The target was a YciI family protein from Mucilaginibacter.

Target sequence: MQYIVTGYDFTDEGAVQRRLNVRPHHLDFARATKAAGNLISAAAILNEEGNAVGSVMFLQFETEEELNAWKSAEPYVTQGVWETVDVKPARVADL

Starting nanobody, numbered sequentially along the chain: EVQLVESGGGLVQAGGSLRLSCVASGINLGIYAVAWYRQPPGNERDWVATIIKGLLLYADSVKGRFTVSRDNAKNTLYLQMNSLEPEDTATYYCWDWRALIWGQGTLVTVSS

A model of the two together, with the target as the first chain:
Amino acid sequence: MQYIVTGYDFTDEGAVQRRLNVRPHHLDFARATKAAGNLISAAAILNEEGNAVGSVMFLQFETEEELNAWKSAEPYVTQGVWETVDVKPARVADL
Amino acid sequence: EVQLVESGGGLVQAGGSLRLSCVASGINLGIYAVAWYRQPPGNERDWVATIIKGLLLYADSVKGRFTVSRDNAKNTLYLQMNSLEPEDTATYYCWDWRALIWGQGTLVTVSS
Repeated sequence: MQYIVTGYDFTDEGAVQRRLNVRPHHLDFARATKAAGNLISAAAILNEEGNAVGSVMFLQFETEEELNAWKSAEPYVTQGVWETVDVKPARVADL
Repeated sequence: EVQLVESGGGLVQAGGSLRLSCVASGINLGIYAVAWYRQPPGNERDWVATIIKGLLLYADSVKGRFTVSRDNAKNTLYLQMNSLEPEDTATYYCWDWRALIWGQGTLVTVSS
């Protein structure tokens, strides 16, 4: 089953620096997820100034329970970068 | 204070088996995401396997040969390595995704 996971950053005064501090760990987690075959694609969501304010990740897992386990360990979740996380089931086009 | 201590490394012949242990203190491995990484001599550290609750993830190069497991009573993560190849030679590290800490590593040498 494939999923679109969208994380929306906190907007407090420390949010930008917090994303920057956690980003190396987020990228390592994403690299491991990709090496396992569970990450299809990912992108930062930018505002008008070109600064990241969220993330979108295209993921695949056998079950939603596996996705929820993965999400619970995501560094942007555990270290308070993403304020909210939206999950939608998806069918990623094979292009 | 959170600490991860790896052990069980050594010299083994190709085709052999070895079990690594990672003992945690100051953290409960049962509720955190924990991973094995390895660093071959002269190379970057590569991801090997992760356990998150009931989710088990493996790098393609070790699927079917390596098994990660956890003993909650001993607060210990294991890596069972079977059908070892010389390319598996590396220092193996335990990593915790919440505490963001490494163990000190344990050396595995696989001879042909």

Every structure and binding outcome described here was predicted by computation, and none was measured.

## Leu57Met

One would expect the Leu57Met mutant to bind more tightly than the starting design. In the binder's CDR2, leucine had rested against target Ala36, whereas methionine reached Thr33 as well. Its longer, flexible side chain probably covered this helical surface more fully. The mutant became the template, the best design so far, on which subsequent replacements were made.

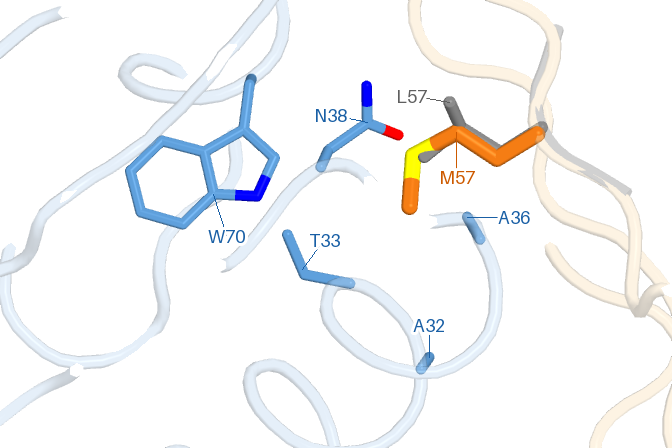
Leu57Met near target Thr33 and Ala36, with the old side chain in gray, the new one in orange and target residues in blue. Throughout, dashed lines are the polar contacts of just the one model drawn; the text counts only contacts that most of the models share.

## Leu100Phe

Against the target, the Leu100Phe mutant was predicted to perform better than the template. Leucine at this CDR3 position had touched only target His25, while phenylalanine also met Pro75 and Gln79. A backbone hydrogen bond between binder Arg98 and target Gln79 was lost, but the ring's broader packing apparently outweighed it in this setting. The replacement was carried forward.

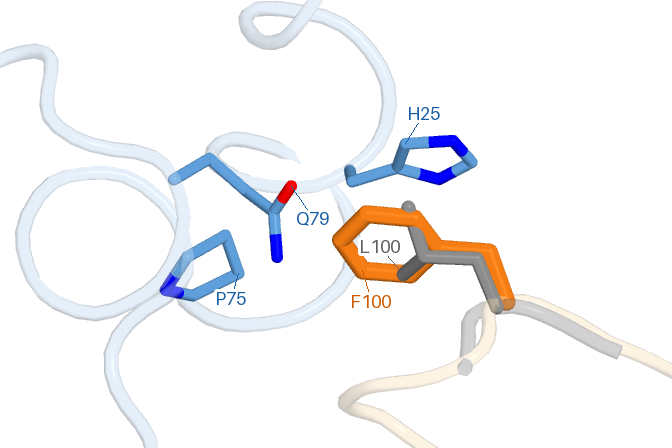
Leu100Phe beside target His25, Pro75 and Gln79.

## Ile52Thr

The main finding for Ile52Thr was that it greatly weakened the predicted interaction. Isoleucine in CDR2 had lain against target Phe29, Ala69 and Ala73; with threonine, the binder could not be placed reliably. A hydroxyl group may have been costly to bury in this nonpolar patch. The template was retained.

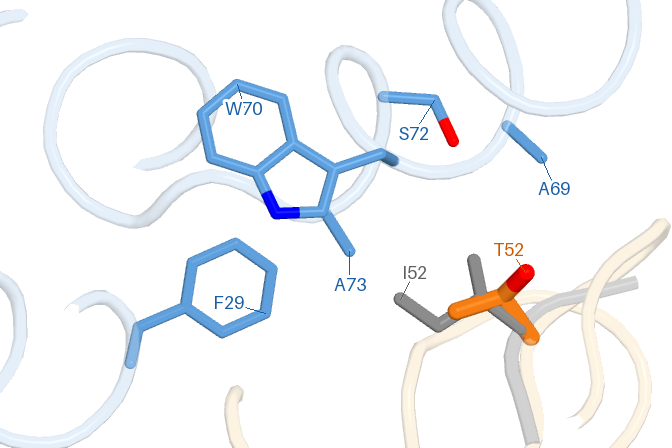
Ile52Thr, laid onto the template's pose, near target Phe29, Ala69 and Ala73.

## Leu29Val/Lys53Gly/Gly54Val/Arg98Leu

The Leu29Val/Lys53Gly/Gly54Val/Arg98Leu mutant was expected to bind more tightly than the template. In CDR3, Arg98 had only grazed target Gln79, whereas Leu98 settled against Ala73, a suitably nonpolar partner. In CDR2, Gly53 gave up the lysine's contact with target Ala69, while Val54 reached Glu65 and Glu66, where glycine had made no stable contact.

Binder position 29 in CDR1 had no lasting contact before or after, although nearby Tyr32 gained a hydrogen bond to target Ser72. No single replacement could be credited, and all four passed into the new template.

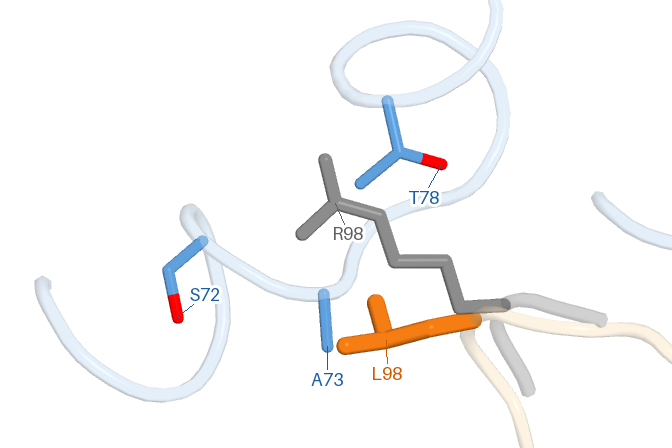
Arg98Leu near target Ser72, Ala73 and Thr78.

## Phe100Leu

In the predictions, the Phe100Leu mutant performed on par with the template. Leucine kept the contacts with target His25 and Gln79 but lost Pro75. The original leucine had not reached Gln79, which might explain why the ring mattered less in the altered background. Phe100 stayed.

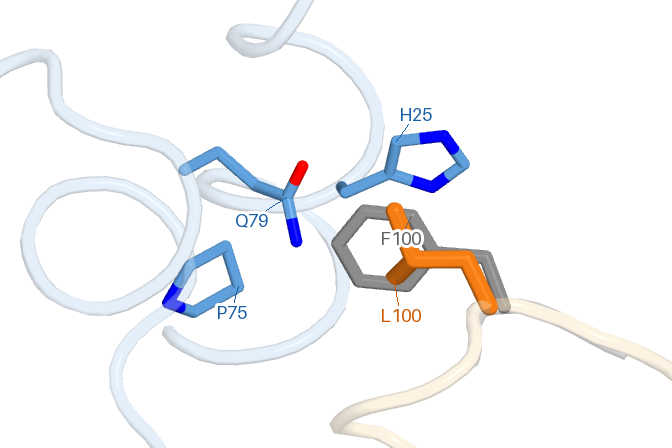
Phe100Leu beside target His25, Pro75 and Gln79.

## Ile52Leu/Val54Glu/Leu55Val/Phe100Ser

Taken together, Ile52Leu/Val54Glu/Leu55Val/Phe100Ser severely weakened the modelled interaction. In the template, binder Leu55 had packed against target Phe61, Glu66 and Trp70, alongside the CDR2 contacts of Ile52 and Val54. No dependable arrangement emerged for the mutant, so its contacts could not be assigned. Smaller side chains at binder positions 55 and 100, altered branching at 52, or repulsion between Glu54 and target Glu65 and Glu66 could each have contributed. None was kept.

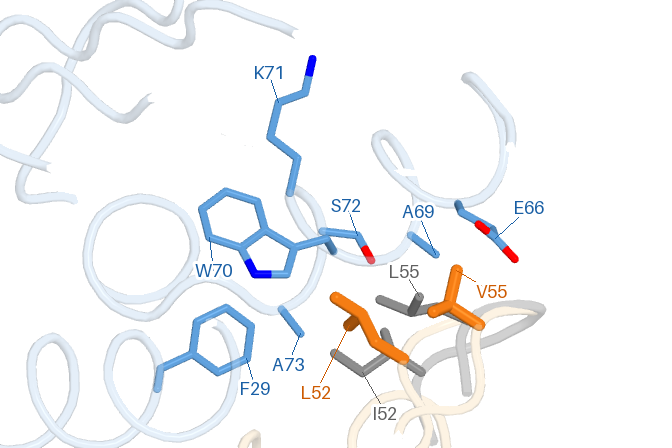
Ile52Leu and Leu55Val, laid onto the template's pose, near target Phe29, Glu66, Ala69 and Trp70.

## Ile52Leu/Leu55Lys/Tyr58Phe/Phe100Leu

One would expect the Ile52Leu/Leu55Lys/Tyr58Phe/Phe100Leu mutant to bind far more weakly than the template. Binder Leu52 still met target Phe29 but exchanged Ala69 and Ala73 for Trp70. Binder Lys55 remained against target Phe61 and formed a salt bridge with Glu66, yet lost Trp70. Binder Phe58 skimmed target Ala35 and Ala36 as tyrosine had, and Leu100 again missed target Pro75.

Because Phe100Leu alone had been neutral, disturbed nonpolar packing in CDR2 seemed the likelier cause, for which the salt bridge evidently did not compensate. The template was unchanged.

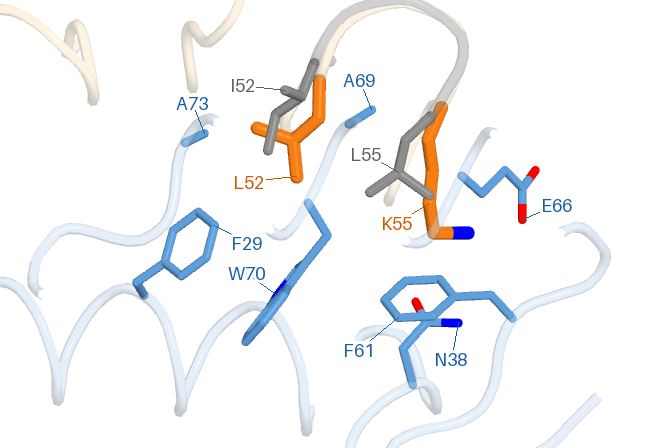
Ile52Leu and Leu55Lys among target Phe29, Phe61, Glu66 and Trp70.

## Tyr32Lys

The Tyr32Lys mutant was computed to perform about as well as the template. The CDR1 tyrosine's hydrogen bond to target Ser72 disappeared, and lysine found no steady partner. That bond therefore seemed to add little, as is common where water can satisfy the same polar groups. Tyr32 was retained.

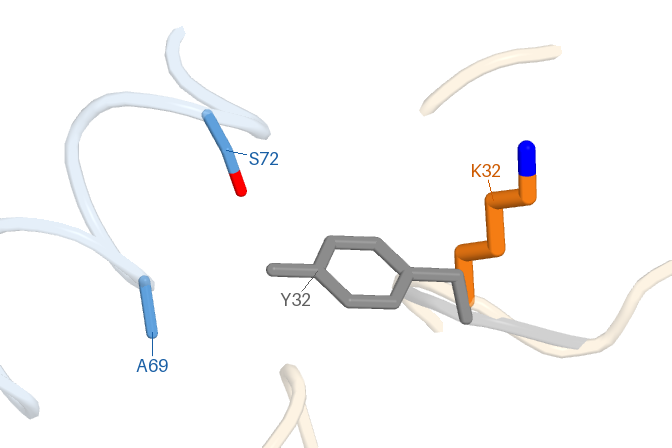
Tyr32Lys near target Ala69 and Ser72.

## Ile52Phe

The predicted effect of Ile52Phe was to weaken the interaction. Phenylalanine kept the contacts with target Phe29, Ala69 and Ala73 and added Trp70. Elsewhere, binder Tyr32 lost its bond to target Ser72, binder Leu98 moved from target Ala73 to Thr78, and binder Phe100 left target Pro75. The bulky ring appeared to gain local contact at the expense of the wider fit, and it was not adopted.

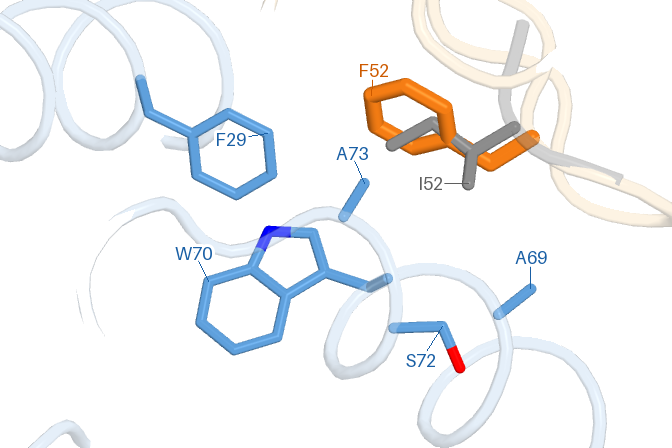
Ile52Phe among target Phe29, Ala69, Trp70 and Ala73.

## Val54Thr

The Val54Thr mutant was expected to bind about as tightly as the template. Valine had lain against target Glu65 and Glu66, whereas the similarly shaped threonine only brushed Glu65. Nonpolar packing on these acidic side chains was apparently dispensable. The template kept Val54.

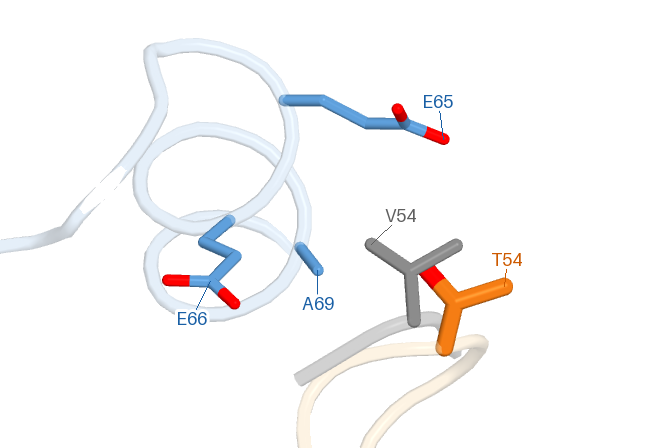
Val54Thr near target Glu65, Glu66 and Ala69.

## Val54Ile/Leu55Phe/Met57Leu/Tyr58Leu

Against the target, the Val54Ile/Leu55Phe/Met57Leu/Tyr58Leu mutant was predicted to perform far worse than the template. Contact thinned along CDR2: Ile54 only grazed target Glu65, Phe55 kept target Phe61 and Glu66 but lost Trp70, Leu57 lost target Thr33, and Leu58 retained just a faint touch on target Ala36. Binder Leu98 also shifted from target Ala73 to Thr78.

Undoing the favorable Leu57Met replacement probably contributed, and a rigid ring at 55 may have fitted poorly, but the effects could not be separated. The mutant was set aside.

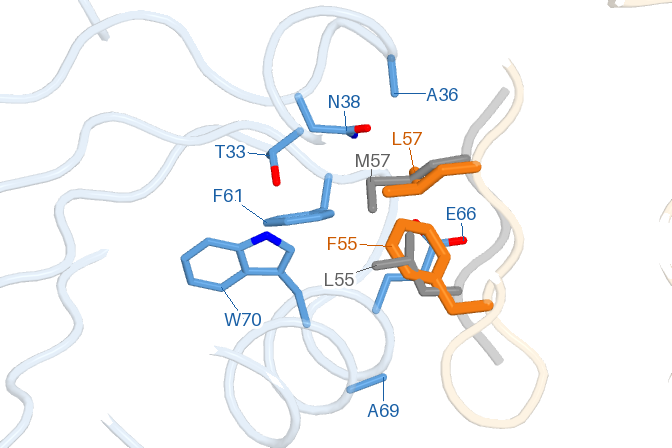
Leu55Phe and Met57Leu near target Thr33, Ala36, Phe61, Glu66 and Trp70.

## Ile52Val

The point to note about Ile52Val was that it left the modelled interaction essentially unchanged in strength. Valine no longer reached target Phe29 but stayed against Ala69 and Ala73. Since valine and threonine are nearly the same size, the contrast suggested that polarity, more than shortening, had undermined Ile52Thr. Ile52 remained in the template.

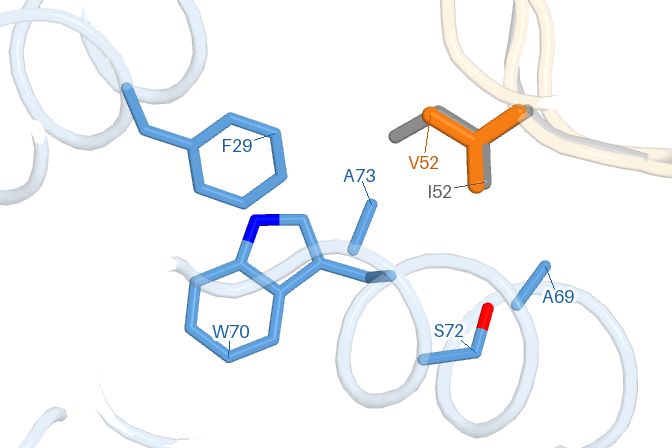
Ile52Val near target Phe29, Ala69 and Ala73.

## Ile52Tyr/Trp95Asp/Trp97Tyr/Phe100Thr

Compared with the template, one would expect much weaker binding from Ile52Tyr/Trp95Asp/Trp97Tyr/Phe100Thr. In CDR3, Trp95 and Phe100 had both packed against target His25; Asp95 made no stable contact, and Thr100 scarcely reached the histidine. Binder Tyr97 preserved the tryptophan's contacts with target Asp28 and Phe29, while Tyr52 traded target Phe29 for Ser72.

Binder Tyr97 and Leu98 gained backbone hydrogen bonds to target His25, and Met57 reached target Ala32. Meanwhile, binder Leu98 moved from target Ala73 to Gln79, and binder Tyr32 and Leu55 lost target Ser72 and Glu66, respectively. The new contacts plausibly could not offset lost aromatic packing and added bulk at 52. None of these replacements was carried forward.

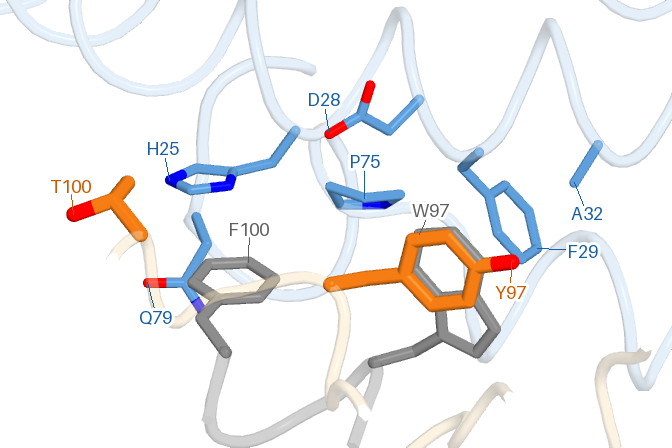
Trp97Tyr and Phe100Thr near target His25, Asp28, Phe29, Pro75 and Gln79.

## Tyr32Val/Leu55Pro/Met57Leu/Trp97Glu

The Tyr32Val/Leu55Pro/Met57Leu/Trp97Glu mutant fared far worse than the template in the predictions. The binder adopted a different pose, in which Val32 and Pro55 had no lasting contacts and Leu57 merely brushed target Asn51. Binder Glu97 left target Asp28 and Phe29, forming a salt bridge with Arg23 and resting on Leu27.

A carboxylate may have been repelled by target Asp28, and proline may have distorted CDR2, although neither replacement was examined alone. The template stood.

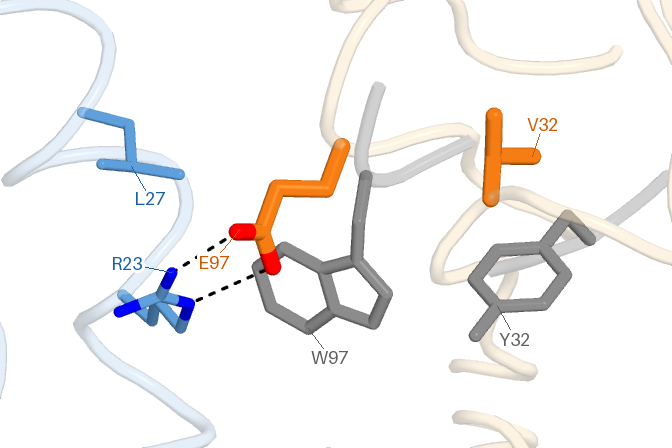
Trp97Glu and Tyr32Val with target Arg23 and Leu27, the old binder laid onto the new pose.

## Val54Arg

Val54Arg left the predicted strength of the interaction much as it was. In place of valine's packing on target Glu65 and Glu66, arginine made only glancing contact with Glu65 and formed no salt bridge. Opposite charge alone seemed to bring no benefit here, and Val54 was kept.

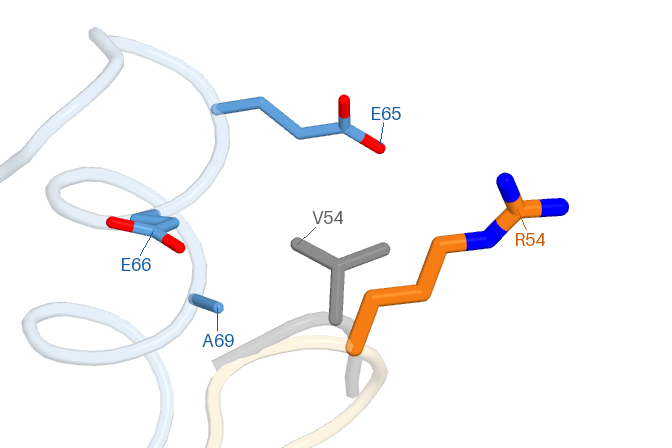
Val54Arg near target Glu65, Glu66 and Ala69.

## Tyr32Phe

The Tyr32Phe mutant was expected to bind roughly as tightly as the template. Without its hydroxyl, the ring could not form the hydrogen bond to target Ser72 and touched it only lightly. As with Tyr32Lys, the bond appeared expendable. The replacement was not adopted.

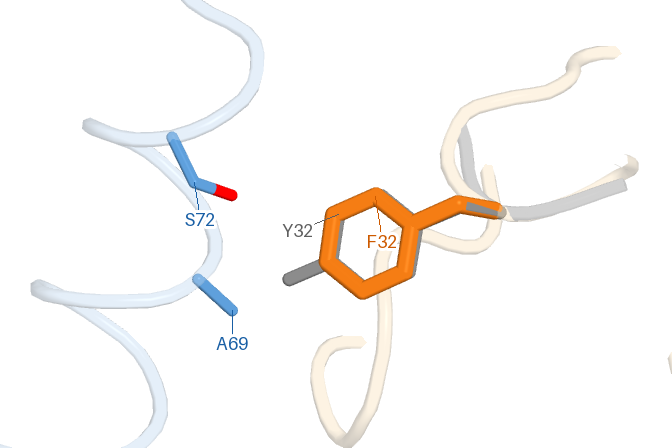
Tyr32Phe near target Ala69 and Ser72.

## Final design and target preferences

The best design was Leu29Val/Lys53Gly/Gly54Val/Leu57Met/Arg98Leu/Leu100Phe. It was predicted to bind far better than the starting nanobody, and its interface was modelled with confidence.

Final sequence: EVQLVESGGGLVQAGGSLRLSCVASGINVGIYAVAWYRQPPGNERDWVATIIGVLLMYADSVKGRFTVSRDNAKNTLYLQMNSLEPEDTATYYCWDWLAFIWGQGTLVTVSS

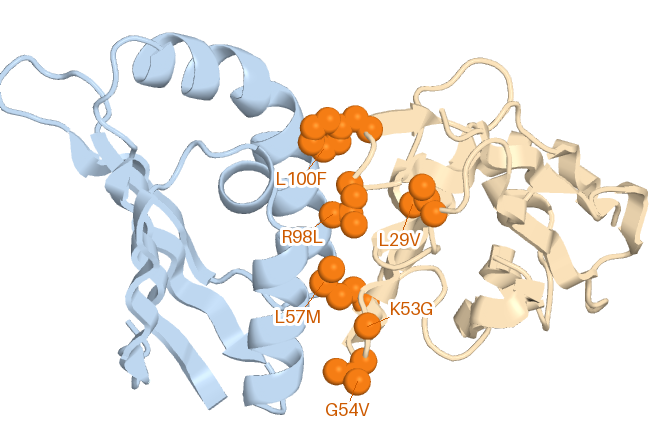
The final complex, with the target in pale blue, the binder in pale orange and side chains that differ from the start as orange spheres.

The predictions favored closely fitted nonpolar side chains against a largely helical target surface. At binder position 52, facing target Ala69 and Ala73, they preferred isoleucine or valine to polar threonine or bulky phenylalanine. At 57 they preferred methionine, spanning target Thr33 and Ala36. Binder Leu55, against target Phe61, Glu66 and Trp70, also seemed worth preserving, as did Trp95 on target His25 and Trp97 on target Asp28 and Phe29, although these were only ever replaced alongside other residues. Framework Trp47 covered target Ala32, Ala35 and Ala36 but was never varied.

Binder position 100 was suited by phenylalanine or, in the final background, leucine, and Leu98 belonged to a favorable group of replacements. Positions 32 and 54 tolerated varied chemistry. Overall, the predictions argued against polarity or excess bulk at 52, and against trading hydrophobic packing in CDR2 and CDR3 for salt bridges or hydrogen bonds.